# A minibinder against a head-tail adaptor protein

The binder covers a surface of strands and loops on a head-tail adaptor protein from Pseudomonadota. Aromatic rings, prolines and glycines make up much of this surface, with charged side chains among them.

Target sequence: MATNPYHSEETYWSPLCRLRSELHCWVRLVWRDGSSIQEGHWGQLLIMPVQGYLEGPGGPVPLRHIEWVEISTSTVKGGMAGRPLQMIDVKDEILAGLSETQAIWTLRESSWSIERIFKDEPVRLIRIANPFRSTGRP

The starting binder is a helical protein of 73 residues: ELAEKIEEAFKKYFPASYKFFKKLKKKHKDEVEEIVEKFENDPDFDVNDPESLAEFWHELRKKVRGEIDEEFQ

Backbone model:
């Protein structure tokens, strides 16, 4: 039986990693690096490679430093064999998946995203809180 | 040779970033060598410690950040 202090982290984040993979969602990590907030690149990667870390498009980040993870409500398909890229809305599928997890989330808008490729509209995001972040003080 | 040890450590601990690190070694050779030299001189750096590898990665990312962000511009 595990005496792993990271078990609650796995229970929270592993289903989210699976959801990202199943829906082919674009995600990014946002984390604190000392006094500054770092915003990772958008991409189709979210895994827990070793205990205490998330690995996203911007690289590995200690979970204690992650402020939140953002999921785009849009994804793309096509772009091969002469088929054009198409943007598709997956918000409802994401929300249905999130309802089966412990995720704490909000719906937000962003001024930058992959959707800039297709049209100049604000991108809607689902922000997933990280309850395991270090609560900073001085 | 520390650079090869770092690459093998990425393969073990951070397999997704390993693939990207190999790409950066090819495209940004001078920047990678500079950061390797920095950590080669750091007595607290342990190539077998995931925290050290994450620190290495993010120092490298800061060095090449602008070129990575150009993908969607």

All structures and binding changes described here are computed predictions, not laboratory observations. Each mutant is built on the reference, meaning the best design so far, and compared with it. Substitutions are always in the binder.

## The surface around target Trp31 and Glu55

The first mutant changes histidine 58 to tyrosine and phenylalanine 72 to aspartate. In helix 4, His58 rests on target Trp31 and hydrogen-bonds to the backbone of target Pro60, while Phe72 has no stable partner. The predicted annotation for the pair is affinity-reducing. Tyr58 keeps the histidine's contacts and adds packing on target Gly59 and Pro60, and Asp72 stays clear of the target. The contacts do not explain the loss.

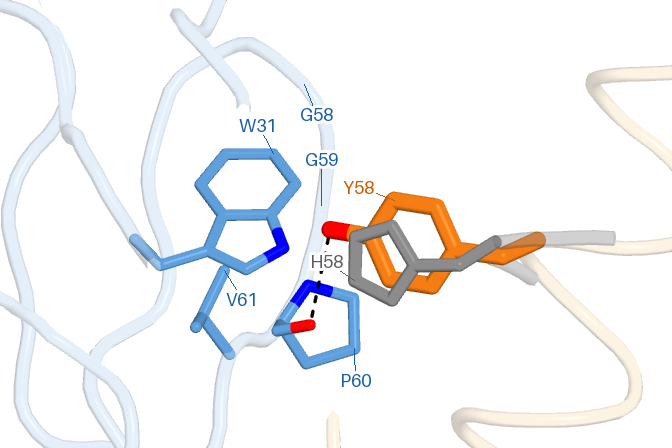
Histidine 58 to tyrosine near target Trp31, Gly59 and Pro60, with the old side chain gray, the new one orange and target residues blue. In every panel, a dashed line is a polar contact in that particular model; the description keeps to bonds found in a majority of the models.

The next mutant carries phenylalanine 14 to leucine and proline 50 to alanine. Phe14, in the loop after helix 1, lies against target Pro49, Tyr53, Glu55 and Pro60, and Pro50 in helix 4 also touches that tyrosine. Predicted affinity decreases sharply, and no reliable bound arrangement emerges. Both side chains shrink, which probably leaves too little nonpolar surface against target Tyr53 and its neighbors.

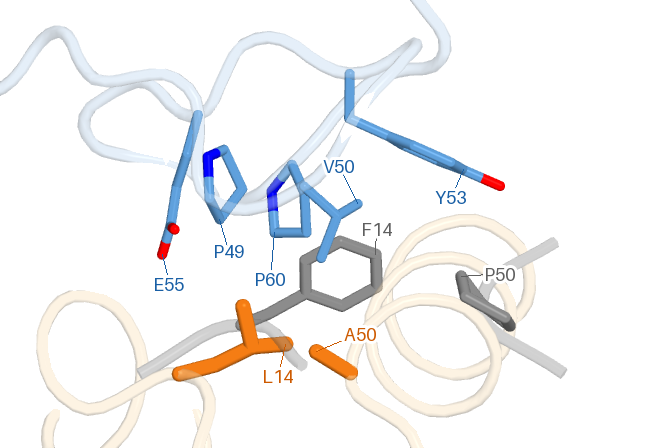
Phenylalanine 14 to leucine and proline 50 to alanine, with target Pro49, Tyr53, Glu55 and Pro60.

Phenylalanine 14 to glutamate is paired with alanine 16 to lysine. Beside the patch that Phe14 covers, Ala16 of helix 2 touches target Leu45 and Glu55, hydrogen-bonding to the latter through its backbone. Put simply, the pair is predicted to make the binder stick far less tightly. Its position on the target becomes uncertain. Glu14 would bring negative charge near target Glu55, and a lysine may not fit where the alanine sat.

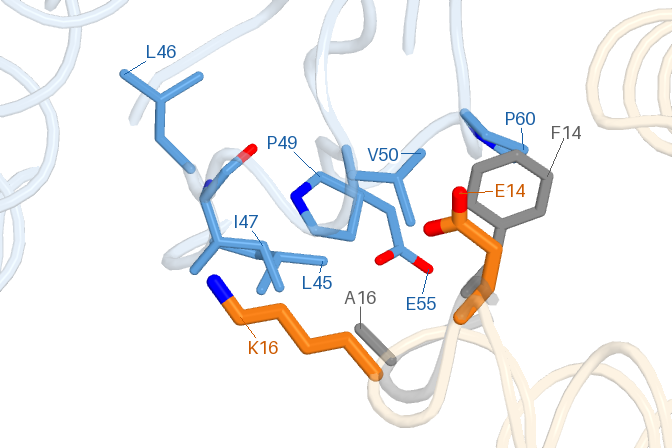
Phenylalanine 14 to glutamate and alanine 16 to lysine, overlaid on the reference pose near target Leu45, Pro49, Glu55 and Pro60.

Alanine 16 to tyrosine and histidine 58 to valine alter the residues facing target Leu45 and Trp31, respectively. Introduced into the reference, they produce a large loss in computed binding, with no trustworthy placement. A tyrosine ring may crowd the start of helix 2, while valine offers neither histidine's flat face nor its polar nitrogens. Either could be responsible.

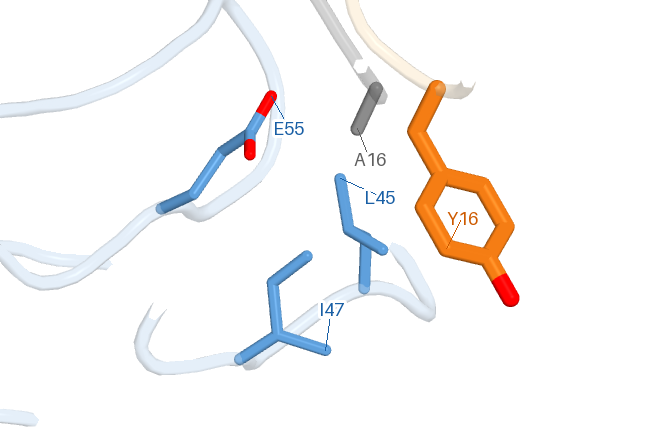
Alanine 16 to tyrosine beside target Leu45, Ile47 and Glu55.

## Helix 4 along target His41 and Tyr53

Isoleucine 68 to valine comes with aspartate 69 to arginine. Late in helix 4, Ile68 leans on target His41 and Asp69 hydrogen-bonds to it. With these substitutions, the binder's predicted hold is essentially unchanged, and the starting design remains the reference. Neither new residue keeps a lasting contact, which suggests that the original interactions contribute little.

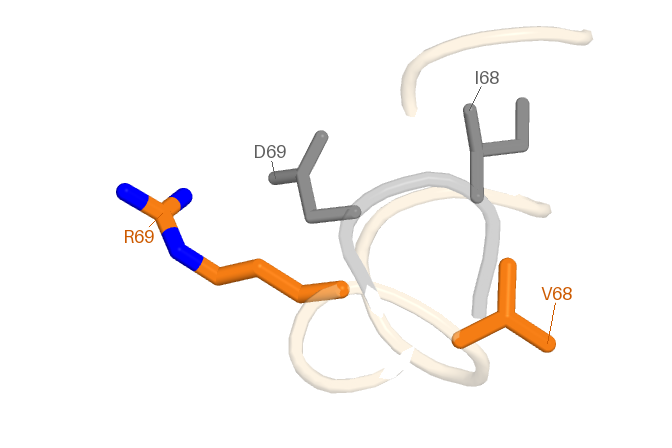
Isoleucine 68 to valine and aspartate 69 to arginine, with the old binder overlaid on the new pose.

Another mutant combines arginine 61 to tyrosine with glutamate 70 to leucine. Arg61 lies on target Trp31 and hydrogen-bonds to the backbone of target Glu39, while Glu70 has no regular contact. For this binder, the pair is predicted to help binding, and the mutant becomes the reference. Tyr61 packs against target Trp31, His41 and Gly58 and hydrogen-bonds to both the backbone and side chain of His41. Binder Arg65 now meets that histidine too. A rigid ring with a polar tip plausibly suits this partly aromatic site, although Leu70, which stays off the target, could contribute indirectly.

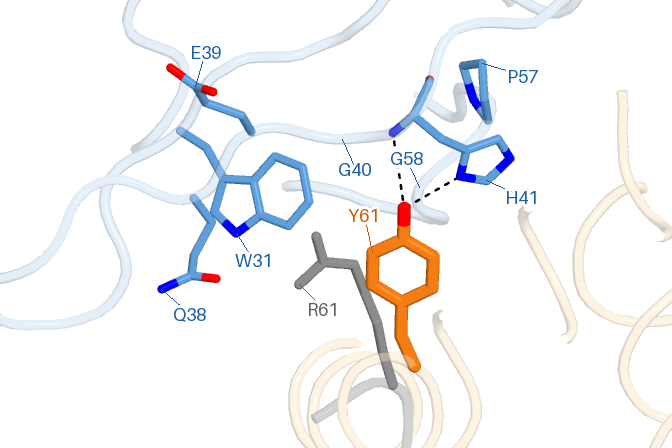
Arginine 61 to tyrosine among target Trp31, Glu39, His41 and Gly58.

Next come glutamate 51 to aspartate and phenylalanine 72 to leucine. Glu51 forms a salt bridge with target Arg64 and a backbone hydrogen bond to target Tyr53, and Phe72 now rests on target His41. The predicted annotation is affinity-neutral, so neither is kept. Asp51 preserves the glutamate's interactions and adds a hydrogen bond to Tyr53, so a shorter acid apparently still reaches. Leu72 leaves the target, and binder Tyr13 and Ala16 lose packing on target Val50 and Glu55, respectively.

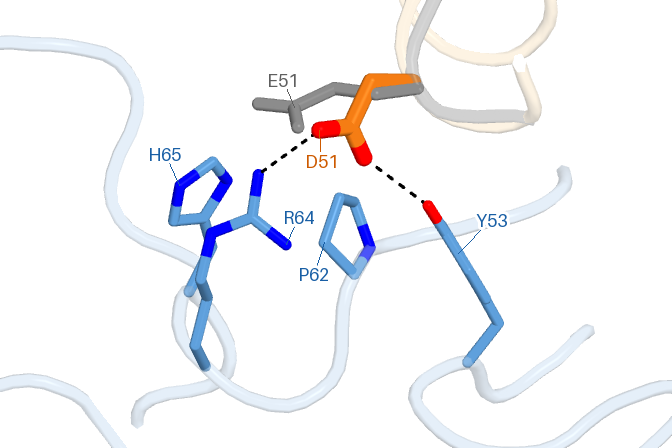
Glutamate 51 to aspartate near target Tyr53, Pro62 and Arg64.

Tyrosine 61 to histidine is made together with aspartate 69 to glutamate. Tyr61 spans target Trp31, His41 and Gly58, whereas Asp69 only grazes His41. Relative to the reference, computed affinity decreases. His61 still packs on and hydrogen-bonds to target His41 but no longer reaches Trp31 or Gly58. Glu69 gains packing on His41 as binder Ile68 loses it. The smaller ring at position 61 probably fills the site less well.

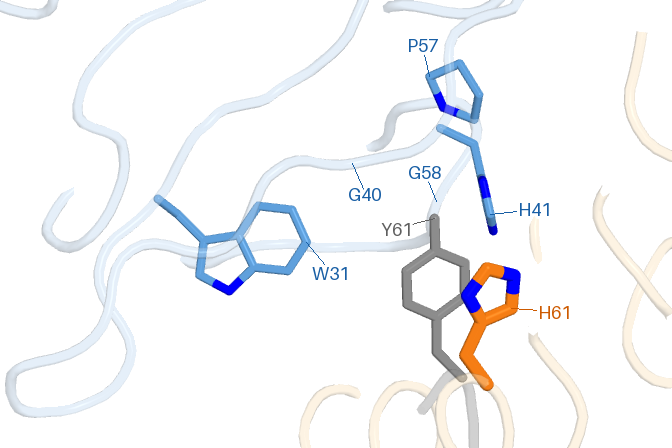
Tyrosine 61 to histidine beside target Trp31, His41 and Gly58.

## Around target Pro60

Serine 17 to threonine accompanies lysine 29 to proline. Ser17, in helix 2, hydrogen-bonds to target Glu55 through both backbone and side chain, while Lys29 in helix 3 lies outside the interface. The pair is predicted to make the binder stick more tightly, and both substitutions are carried forward. Thr17 retains the hydrogen bonds and adds packing on target Pro60, likely through its extra methyl group. Pro29 makes no steady contact, though an effect on the binder's shape is possible.

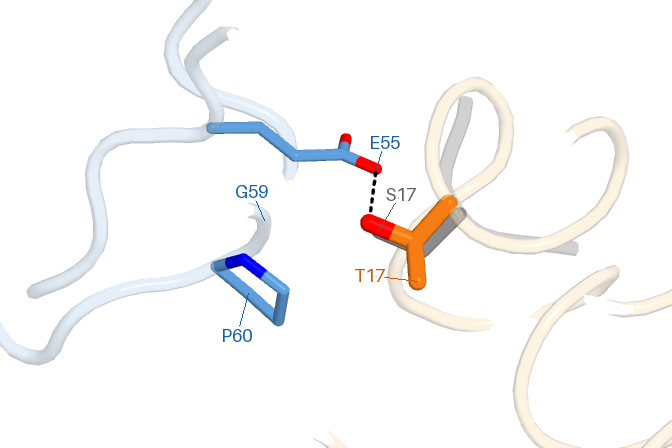
Serine 17 to threonine with target Glu55, Gly59 and Pro60.

Alanine 54 to valine and glycine 66 to proline both fall in helix 4. Ala54 just brushes target Tyr53 and Pro60, and Gly66 has no lasting partner. Introduced into the reference, they produce a gain in modelled binding, making this mutant the new reference. Val54 sits against target Tyr53, Pro60 and Pro62, and binder Phe20 picks up target His41. Valine seems to fill space that alanine left among these rings. Pro66 stays off the target but may reshape the helix, so the credit cannot be divided.

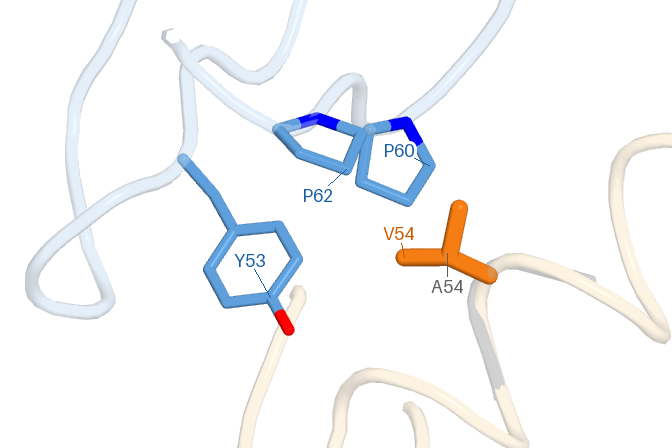
Alanine 54 to valine among target Tyr53, Pro60 and Pro62.

Alanine 16 to lysine returns, now with threonine 17 to histidine. Both original residues hydrogen-bond to target Glu55, with Ala16 also touching target Leu45 and Thr17 target Pro60. The binder's predicted hold loosens greatly, and no credible pose is found. Although lysine might seem a natural partner for glutamate, these larger side chains probably keep the binder's backbone from approaching it.

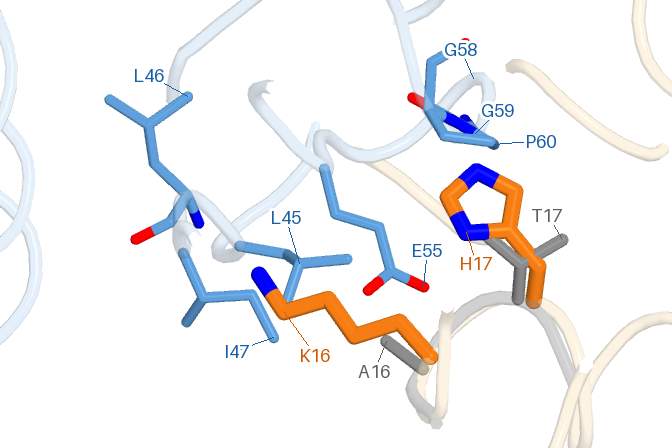
Alanine 16 to lysine and threonine 17 to histidine, overlaid on the reference pose near target Leu45, Glu55 and Pro60.

## The interface edges at target Arg116 and Val50

Isoleucine 68 to leucine is combined with glutamine 73 to arginine. Ile68 touches target His41, and the backbone of the terminal Gln73 hydrogen-bonds to target Arg116. The pair is predicted to hinder binding. Neither replacement holds a contact. Binder Asp69 gains a hydrogen bond to target His41, but Phe14, Phe20 and Tyr61 lose packing on target Val50, His41 and Trp31, respectively. Since valine at position 68 was tolerated earlier, this wider shift, or repulsion between Arg73 and target Arg116, may matter more than the lost isoleucine.

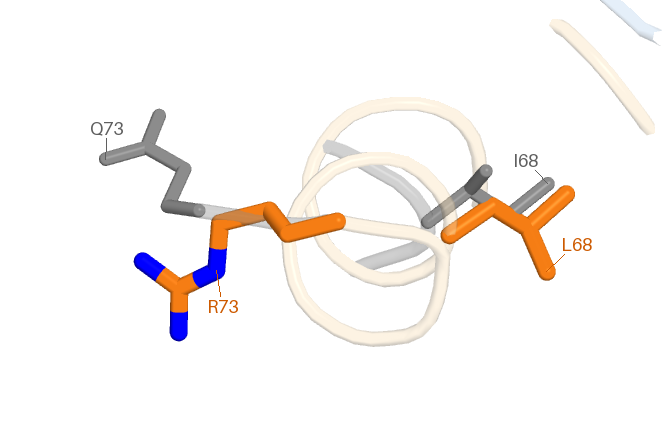
Isoleucine 68 to leucine and glutamine 73 to arginine, with the old binder overlaid on the new pose.

Tyrosine 13 to phenylalanine and phenylalanine 72 to tyrosine exchange aromatic residues resting on target Val50 and His41, respectively. The computed annotation is affinity-neutral, and the reference stays. Phe13 still covers Val50, suggesting that the hydroxyl is dispensable. Tyr72 moves to target Glu115, and binder Gln73 loses its bond to target Arg116 at no evident net cost.

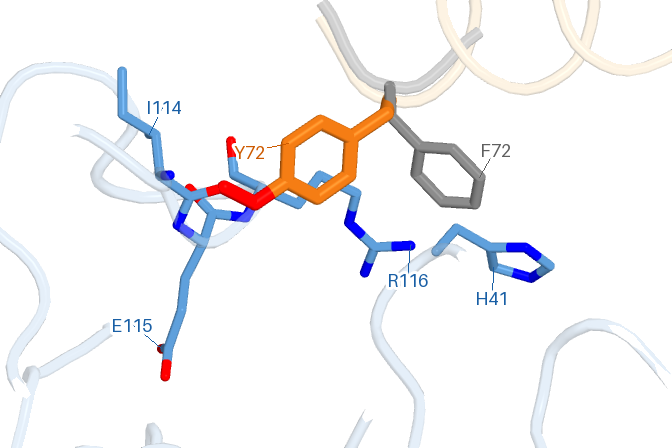
Phenylalanine 72 to tyrosine near target His41, Glu115 and Arg116.

## Across the central face

Phenylalanine 14 to leucine is now paired with tyrosine 61 to arginine. In this reference, Phe14 covers target Val50, Tyr53, Glu55 and Pro60, and Tyr61 engages target Trp31, Gly40, His41 and Gly58. Predicted affinity falls steeply, leaving no dependable bound model. Both rings are gone, but the starting design docks with Arg61, which makes Leu14 the likelier cause of the lost pose.

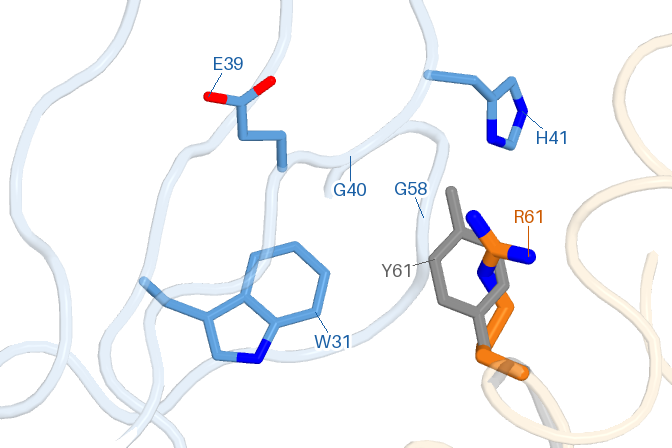
Tyrosine 61 to arginine, overlaid on the reference pose near target Trp31, Glu39, His41 and Gly58.

Glutamate 51 to proline comes with arginine 65 to glutamate. Glu51 bonds to target Tyr53 and Arg64, while Arg65 lies along target Gly40 and His41 and hydrogen-bonds to the backbone of target Glu39. Put simply, the mutant is expected to stick much less tightly. Pro51 only skims Tyr53, Glu65 disengages, and binder Phe20, Val54 and Tyr61 each lose some packing. Proline cannot form the salt bridge, and Glu65 may be repelled by target Glu39, so both could contribute.

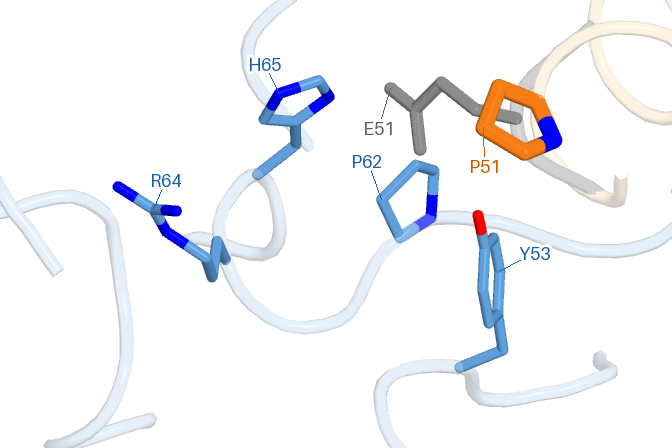
Glutamate 51 to proline beside target Tyr53, Pro62 and Arg64.

Alanine 16 to valine is tried with glutamate 40 to lysine. Ala16 sits against target Leu45 and Glu55, and Glu40 in helix 3 is outside the interface. Introduced into the reference, the pair produces a loss in predicted binding. Val16 keeps the alanine's contacts and Lys40 gains none, while binder Ile68 and Gln73 release target His41 and Arg116. Local contacts do not account for the result, though mild crowding would fit the other enlargements at position 16.

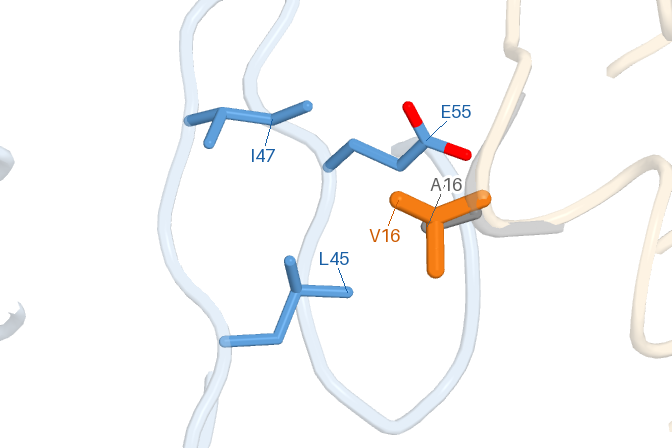
Alanine 16 to valine with target Leu45, Ile47 and Glu55.

Proline 50 to valine accompanies glutamate 71 to glutamine. Pro50 rests on target Tyr53, and the backbone of Glu71 hydrogen-bonds to target Arg116. The modelled hold is about the same, so neither is adopted. The new valine still packs on Tyr53, apparently an adequate nonpolar stand-in. Binder Gln71 and Gln73 make no bond to Arg116, and Glu51 loses its backbone bond to Tyr53, suggesting that these are not essential.

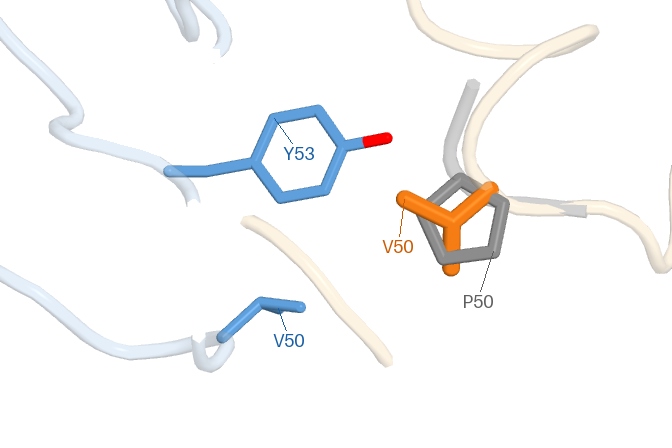
Proline 50 to valine near the target's Val50 and Tyr53.

Phenylalanine 14 to aspartate and valine 54 to tyrosine replace residues that both pack on target Tyr53 and Pro60. For this binder, the pair is predicted to hinder binding severely, and no convincing complex forms. Aspartate would put charge on a largely nonpolar patch beside target Glu55, and tyrosine may overfill the space that valine occupies.

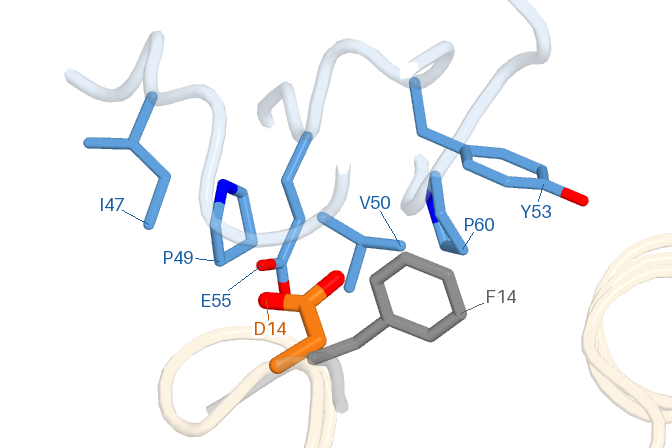
Phenylalanine 14 to aspartate, overlaid on the reference pose near target Val50, Tyr53, Glu55 and Pro60.

## The whole interface

The best design overall carries serine 17 to threonine, lysine 29 to proline, alanine 54 to valine, arginine 61 to tyrosine, glycine 66 to proline and glutamate 70 to leucine. It is predicted to bind far better than the start, with a confidently modelled interface.

Final sequence: ELAEKIEEAFKKYFPATYKFFKKLKKKHPDEVEEIVEKFENDPDFDVNDPESLVEFWHELYKKVRPEIDLEFQ

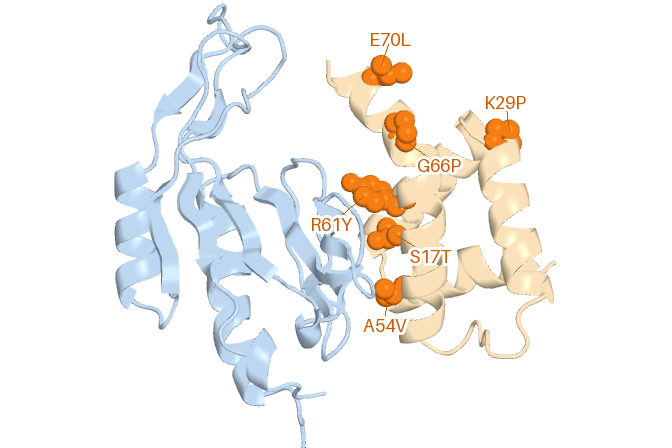
The final complex, with the target pale blue, the binder pale orange and side chains that differ from the start as orange spheres.

Although the substitutions come only in pairs, the predictions favor a consistent pattern. Over target Tyr53 and Pro60, they favor phenylalanine at binder position 14 and compact nonpolar residues at 50 and 54. Against target Glu55, they favor a small alanine at 16 and a threonine at 17 that both hydrogen-bonds and packs. Along target Trp31 and His41, they favor histidine at 58, tyrosine at 61 and arginine at 65, with either acid at 51 to meet target Arg64. Binder Trp57 and Lys62, which engage target Gly58 to Pro60 and Asp33 respectively, remain untested.

Contacts at the binder's C-terminal end appear more negotiable. The changes to avoid, on these predictions, are removing the ring at position 14, enlarging 16, putting bulky rings at 17 or 54, and giving up the charge pairing at 51 together with the arginine at 65.